The target is the Ras-associating domain of human Ras association domain-containing protein 7.

Target sequence: AAMELKVWVDGIQRVVCGVSEQTTCQEVVIALAQAIGQTGRFVLVQRLREKERQLLPQECPVGAQATCGQFASDVQFVLRRTGP

Starting nanobody, numbered sequentially along the chain: DVQLVESGGGLVQPGGSLRLSCVASGFTIGNNLMGWVRQAPGKGLEWVSDINPGGTINYADSVKGRFAISRDNAKNTLYLQMNRLKPEDTAVYYCARHSGSIPSLGLHIIDIAGQGTQVTVSS

Folding the sequences together gives this model.
């Protein structure tokens, strides 16, 4: 089933449409970097309240969010630049 | 302020037609990748169609041949003509400005959307 992912990019929330349980963080990062017209190294960060976890490129954000159990709806995703 | 306002939704029988409209303010639709996405009850957001500044149009396979996207740049308005509607087309339809698209991955990035207009296809 089609899903979406909401990702904060420089303080602006963007919606990634067409996400599935198999969509990887690398794929999401590629799409967002192209959409904002920037080159460089980026990671997807999972934020739950005041705690952050940098997601691995092969991780699936949908699955990672689900592992937060009852707090899954509080999870936020952030695109973060890590290098040129 | 940038805004998109959809209209034209309603209740229609299977096989019927509806025409959705979306008026944009704060930017020029003709200079942007504009499109429609929809959300069925309890489901995620599904990309439906888009049109780029050059006039190139794309459709999701599920609506191809039944839906037609168009625009009137003078009125800053985007349209979606929906024909031969099916119960599975029932959804809230959103007009959207896309910041990017990677078709090979099935991913579409939306930076602005309206509040949506409800389409219900039921007998």
């Amino acid at each position: 089933a089609a899903m979406e992912l909401k990702v904060w990019v420089d303080g602006i929330q963007r919606v990634v449409c067409g996400v599935s349980e198999q969509t990887t963080c690398q794929e999401v990062v590629i799409a967002l970097a192209q959409a904002i017209g920037q080159t460089g190294r980026f990671v997807l960060v999972q934020r739950l309240r005041e705690k952050e976890r940098q997601l691995l490129p092969q991780e699936c954000p949908v699955g990672a969010q689900a592992t937060c159990g009852q707090f899954a709806s509080d999870v936020q995703f952030v695109l973060r630049r890590t290098g040129p | 302020d940038v805004q998109l306002v959809e209209s034209g939704g309603g209740l229609v029988q299977p096989g019927g037609s509806l025409r959705l409209s979306c008026v944009a303010s704060g930017f020029t639709i003709g200079n942007n990748l504009m499109g429609w996405v929809r959300q069925a009850p309890g489901k995620g957001l599904e990309w439906v169609s888009d049109i780029n500044p050059g006039g190139t149009i794309n459709y999701a396979d599920s609506v191809k041949g039944r839906f037609a996207i168009s625009r009137d740049n003078a009125k800053n308005t985007l349209y979606l003509q929906m024909n031969r509607l099916k119960p599975e087309d029932t959804a809230v339809y959103y007009c959207a400005r896309h910041s990017g698209s990677i078709p090979s991955l099935g991913l579409h990035i939306i930076d602005i959307a309206g509040q949506g207009t409800q389409v219900t296809v039921s007998s």

Every structure and binding effect described here is computed, not measured.

## Candidate 1: L107K

L107, in the binder's CDR3 loop, rests against target V19, T23, E27 and A31. What happens when it becomes lysine?

Prediction: The candidate ranks far worse than the starting design, and no reliable complex emerges. Although target E27 offers an opposite charge, the site is largely nonpolar, and burying a lysine there is probably costly.

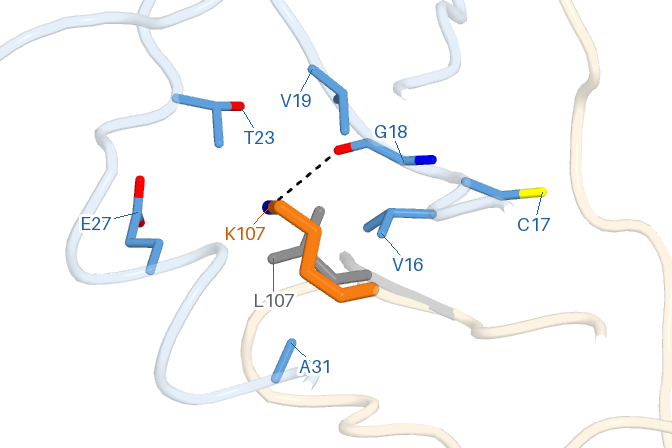
L107K beside target V19, T23, E27 and A31, with the old side chain gray, the new one orange and target residues blue. In every panel, a dashed line is a polar contact in that particular model; the text counts only contacts that most of the models share.

## Candidate 2: I102Y and I109W

Also in CDR3, I102 lies on target helix residues I30, A31 and Q34, while I109 sits between strand and helix, touching target R14, V16, A31, L32 and A35. How do two aromatic replacements fare?

Prediction: Together they score far below the starting design, with no dependable binding arrangement. The rings may be too bulky, but this pair cannot show which is responsible.

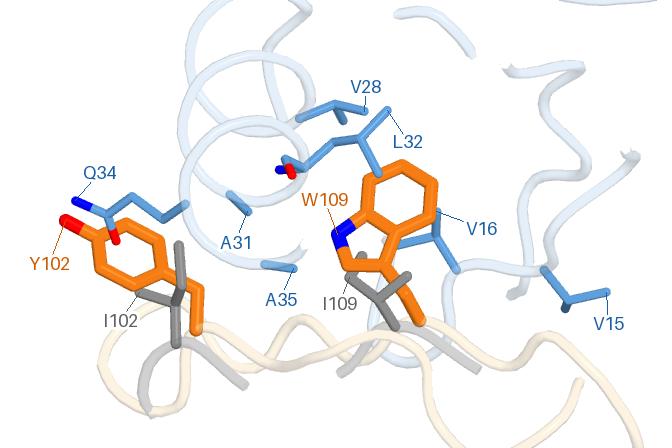
I102Y and I109W among target V16, V28, A31, L32, Q34 and A35.

## Candidate 3: L105H

Binder L105, midway along CDR3, leans on E27 of the target helix. Does a more polar histidine change the ranking?

Prediction: It ranks about the same, so the starting design stays. H105 touches target E27 and I30, while binder I102 loses its contacts with target I30 and A31. Position 105 seems not to depend on leucine in particular.

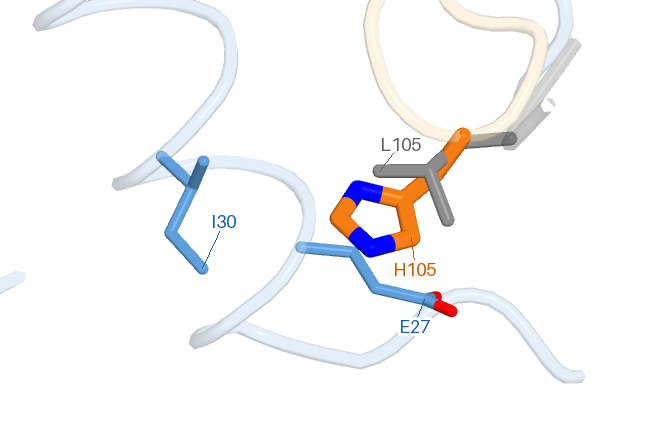
L105H next to target E27 and I30.

## Candidate 4: I102R and I110M

Binder I102 touches target I30, A31 and Q34, and binder I110 forms a backbone hydrogen bond with V15 of the target strand. What follows from arginine at 102 and methionine at 110?

Prediction: The pair is expected to hurt greatly, and the binder cannot be placed with confidence. Methionine can make the same backbone bond, so the long, charged arginine is a plausible cause, but neither replacement is tested alone.

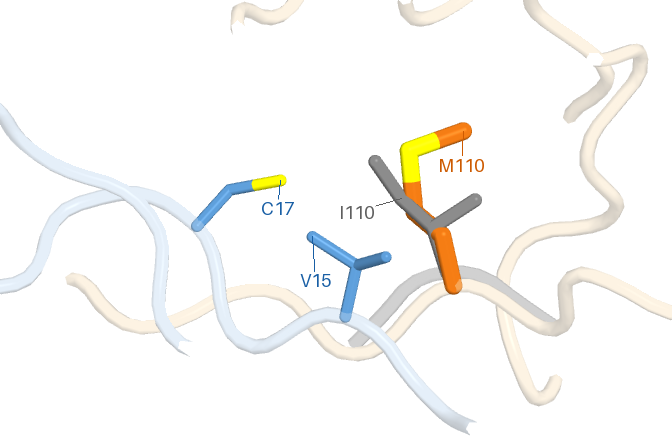
I110M alongside target V15 and C17.

## Candidate 5: I109V

Binder I109 fills the space lined by target R14, V16, A31, L32 and A35. Valine is similarly branched but one carbon smaller. How does it compare?

Prediction: The two score about level, and isoleucine stays. V109 keeps these contacts except target V16, which binder L107 now touches. The pocket apparently tolerates a slightly smaller aliphatic side chain.

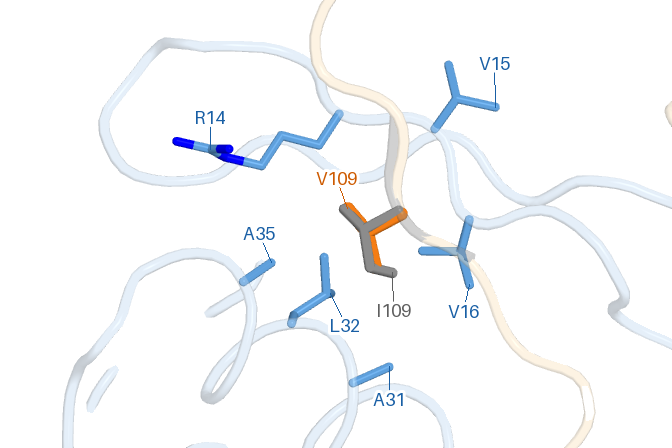
I109V amid target R14, V16, A31, L32 and A35.

## Candidate 6: G106T and L107F

Binder G106 only grazes target C17 and G18, while its neighbor L107 sits against target V19, T23, E27 and A31. What does enlarging both do?

Prediction: This candidate ranks worse than the starting design. T106 still makes little contact. F107 adds target V16 and G18, but binder I102 and L105 lose contacts with the helix. Either the ring's bulk or the loss of glycine's flexibility may shift the loop.

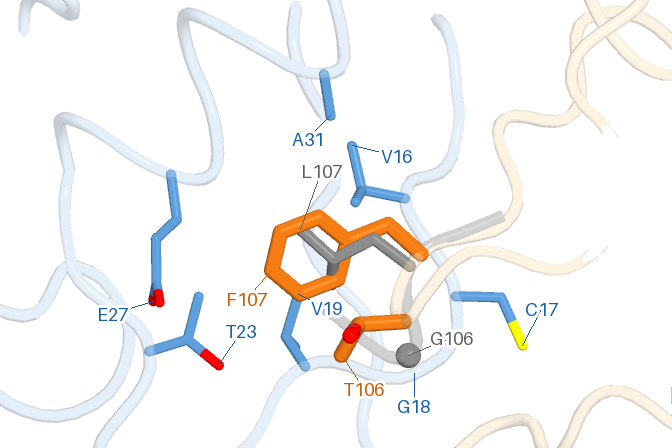
G106T and L107F near target V16, C17, G18, V19, T23, E27 and A31.

## Candidate 7: I102A and G106F

Binder I102 covers target I30, A31 and Q34, whereas G106 just brushes target C17 and G18. What if the first shrinks to alanine and the second grows to phenylalanine?

Prediction: The result scores below the starting design. A102 retains only target A31, and F106 scarcely meets the target despite its size. Lost helix coverage, a less flexible loop, or both could account for the drop.

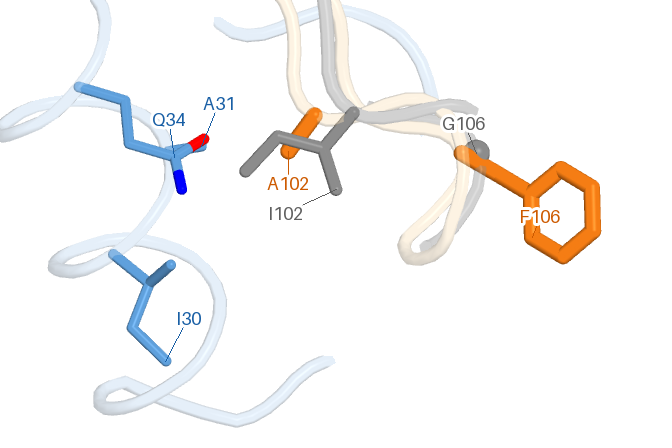
I102A and G106F, shown with target I30, A31 and Q34.

## Candidate 8: S99R

Near the start of CDR3, binder S99 forms a hydrogen bond with target R14. How does arginine do in its place?

Prediction: The replacement is expected to hurt. The hydrogen bond is gone, and R99 brings its positive charge close to that of target R14. Repulsion probably outweighs the packing gained elsewhere on target V15 and V16.

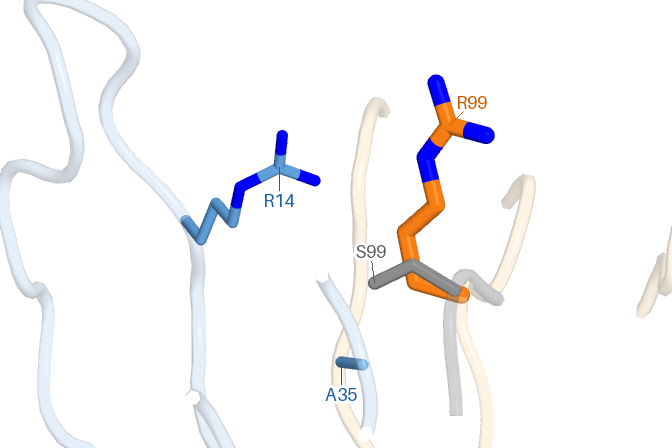
S99R with target R14 and A35.

## Candidate 9: I57A

Binder I57, in the CDR2 region, has no lasting contact with the target. Does trimming it to alanine matter?

Prediction: The candidate ranks slightly better and becomes the best design so far, so I57A is carried forward. A57 makes no steady contact either, and the interface does not explain this small gain.

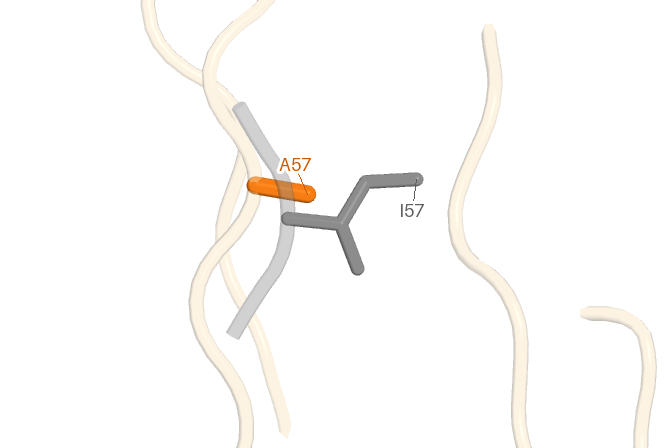
I57A, with no target residue close enough to draw.

## Candidate 10: I29V

Binder I29 belongs to CDR1 and also lacks a steady partner on the target. What comes of shortening it to valine?

Prediction: The ranking is essentially unchanged, and the replacement is not kept. V29 stays off the interface. Elsewhere, binder L45 gains contact with target C17 and binder D111 loses a salt bridge to target R14, among other shifts with no evident net effect.

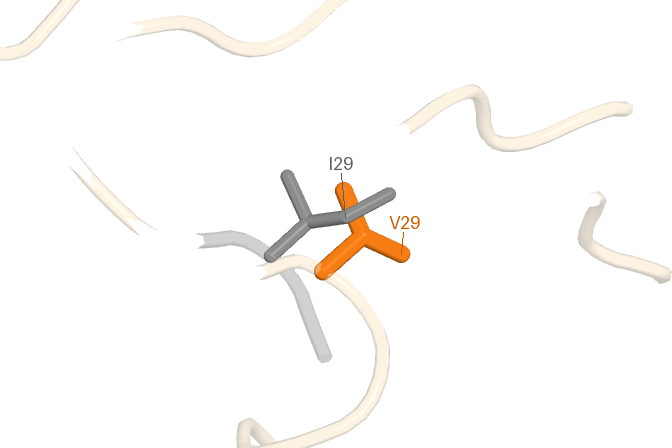
I29V, with no target residue in range.

## Candidate 11: G100M

In CDR3, G100 makes only glancing contact with target A35. What is the effect of a long, nonpolar methionine here?

Prediction: It scores below the best design so far. M100 reaches target Q34 and A35, but binder I102 loses target I30, and the salt bridge from binder D111 to target R14 disappears. The glycine may allow a loop shape that is worth more than the added packing.

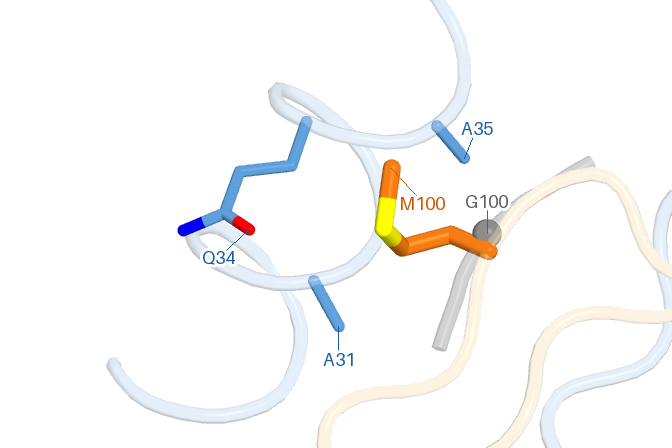
G100M by target A31, Q34 and A35.

## Candidate 12: T28S and P103R

Neither T28 in CDR1 nor P103 in CDR3 touches the target consistently. How does the binder fare with serine at 28 and arginine at 103?

Prediction: The pair ranks better, and both replacements join I57A in the best design so far. Neither new residue makes steady contact. Binder L107 gains target T23 and binder I102 loses target I30, which does not readily explain the gain. Removing proline might let CDR3 settle differently, but the credit cannot be assigned to either replacement.

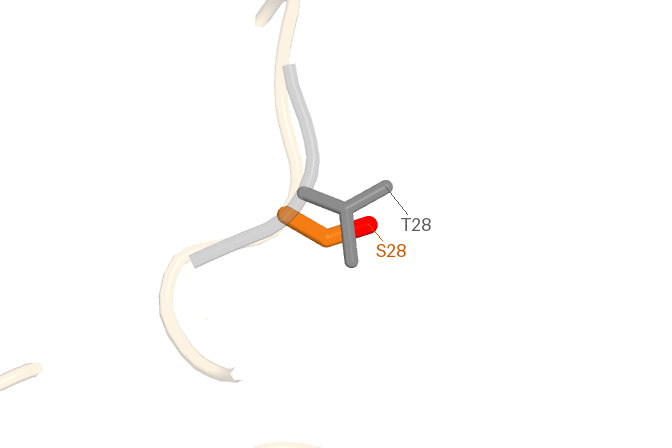
T28S, with no target residue near enough to show.

## Candidate 13: I102T

Binder I102 now rests on target A31 and Q34. Threonine is also branched, but smaller and carrying a hydroxyl. What does the exchange do?

Prediction: It is expected to help, and I102T is carried forward. T102 still touches target A31 and forms a hydrogen bond with Q34. Threonine probably suits this mixed surface, offering a methyl group to the alanine and a polar partner to the glutamine.

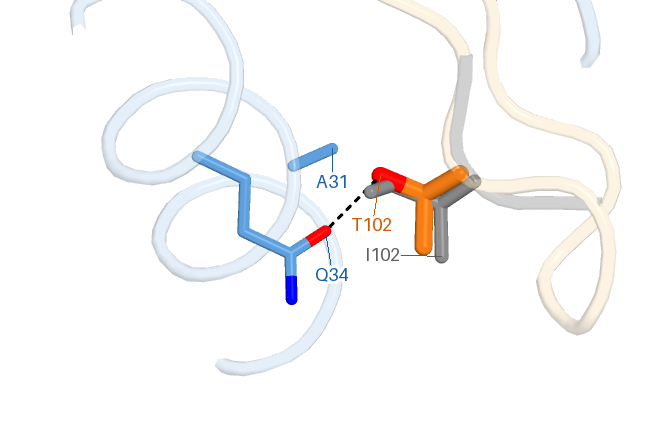
I102T against target A31 and Q34.

## Candidate 14: I109L and I110K

Binder I109 nestles among target R14, V16, A31, L32 and A35, and I110 pairs with the backbone of target V15. How do leucine at 109 and lysine at 110 compare?

Prediction: They rank far worse than the best design so far, and no trustworthy complex is obtained. Leucine's different branching may fit the pocket poorly, or lysine's charge may be unwelcome beside the paired strand. The two effects cannot be separated here.

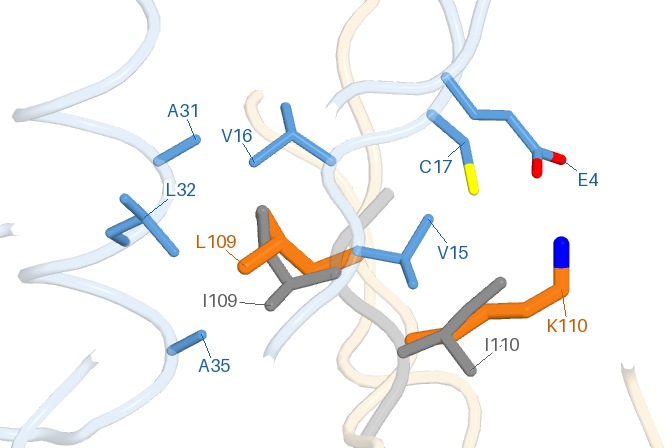
I109L and I110K with target E4, V15, V16, C17, A31, L32 and A35.

## Candidate 15: L107Y

Binder L107 currently contacts target G18, V19, T23, E27 and A31. What happens with tyrosine, which brings a ring and a hydroxyl?

Prediction: The candidate scores far below the best design so far. Y107 forms hydrogen bonds with target T23 and E27, yet binder T102 loses its bond to target Q34 and binder I109 loses target A31. The ring seems to displace its neighbors, at a cost the new bonds do not repay.

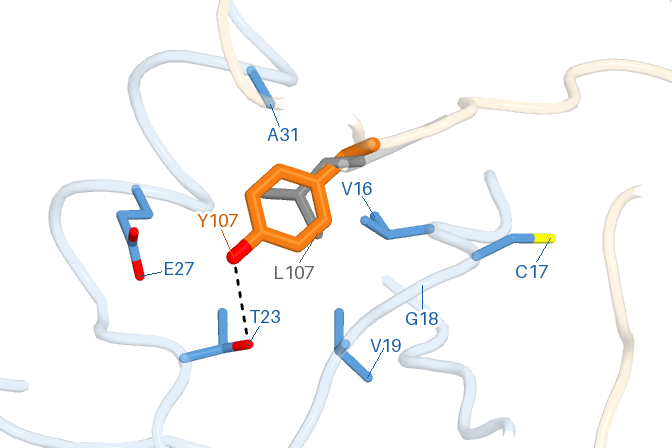
L107Y among target V16, G18, V19, T23, E27 and A31.

## Candidate 16: I109V

Binder I109 still touches target R14, V16, A31, L32 and A35, but its loop now carries T102 and R103. How does valine fare in this setting?

Prediction: Once again it ranks about even, and I109 is retained. V109 gives up target V16, while binder I110 gains target C17. Matching outcomes in two backgrounds suggest that isoleucine's extra carbon contributes little.

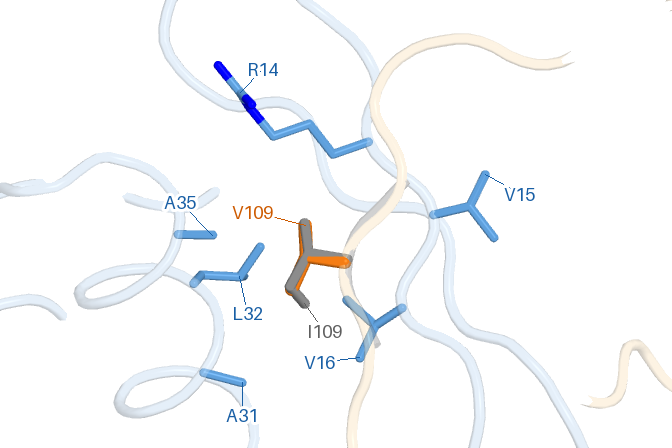
I109V surrounded by target R14, V16, A31, L32 and A35.

## Candidate 17: I109W

The same binder isoleucine spans target strand residues R14 and V16 and helix residues A31, L32 and A35. What does tryptophan do as the only replacement?

Prediction: It is expected to hurt severely. W109 reaches target V28 but loses R14, and the hydrogen bonds from binder L45, S99 and T102 to target E4, R14 and Q34, respectively, all vanish. The large ring probably wedges the surfaces apart, which could also account for candidate 2.

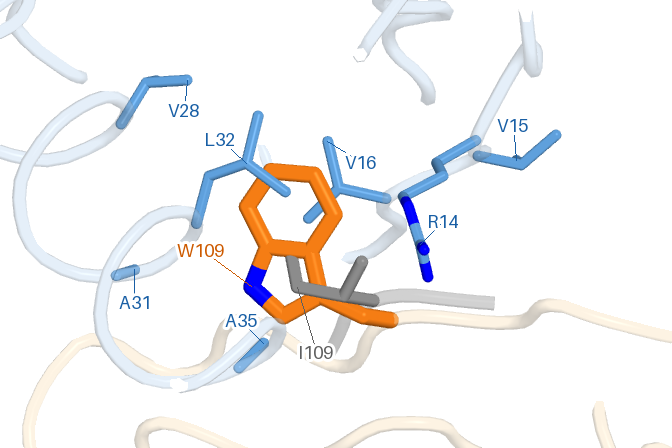
I109W with target R14, V16, V28, A31, L32 and A35.

## Candidate 18: D111W

Near the end of CDR3, binder D111 forms a salt bridge with target R14. Tryptophan can stack against arginine, but has no charge. How does it rank?

Prediction: It ranks worse than the best design so far. W111 finds no steady target contact, and binder I109 also loses touch with target R14. Binder I110 gains packing on target V15 and C17, apparently too little to make up for the charge pair.

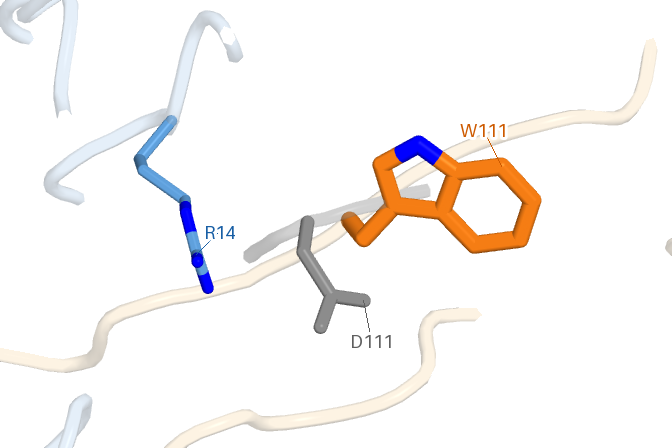
D111W and target R14.

## The final design and what the target wants

The overall best is candidate 13, which carries T28S, I57A, I102T and P103R. It ranks far better than the starting design, and its interface is predicted with confidence.

Final sequence: DVQLVESGGGLVQPGGSLRLSCVASGFSIGNNLMGWVRQAPGKGLEWVSDINPGGTANYADSVKGRFAISRDNAKNTLYLQMNRLKPEDTAVYYCARHSGSTRSLGLHIIDIAGQGTQVTVSS

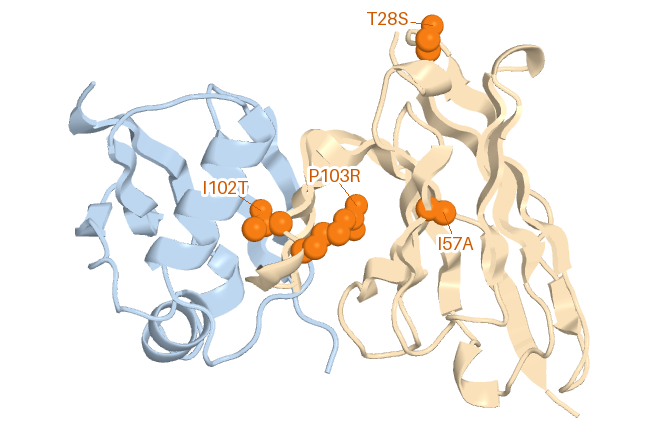
The final complex, with the target pale blue, the binder pale orange and the side chains that differ from the start as orange spheres.

The predictions favor a CDR3 that pairs with the target's strand while covering the neighboring helix. Binder H108 and I110 supply backbone hydrogen bonds to target C17 and V15, and L107 and I109 provide the central nonpolar packing. Medium-sized aliphatic side chains are preferred there: leucine at 107, and isoleucine or valine at 109. Outside the loop, binder framework residues L45 and E46 extend the interface to target E4 and A2.

Around this core, the predictions favor small, well-matched polar groups. Binder S99 and D111 give target R14 a hydrogen bond and an opposite charge, and threonine at 102 suits target A31 and Q34. Binder position 105 accepts leucine or histidine. Glycine is the safer choice at 100 and 106, although 106 is only ever changed alongside another position. The gains from I57A and from T28S with P103R have no clear explanation in the contacts.

The predictions disfavor lysine or an aromatic ring at binder position 107, tryptophan at 109, a positive charge at 99 and loss of the acid at 111. Larger side chains often add contacts of their own while their neighbors lose others, so a replacement is best judged by its modelled effect on the whole interface.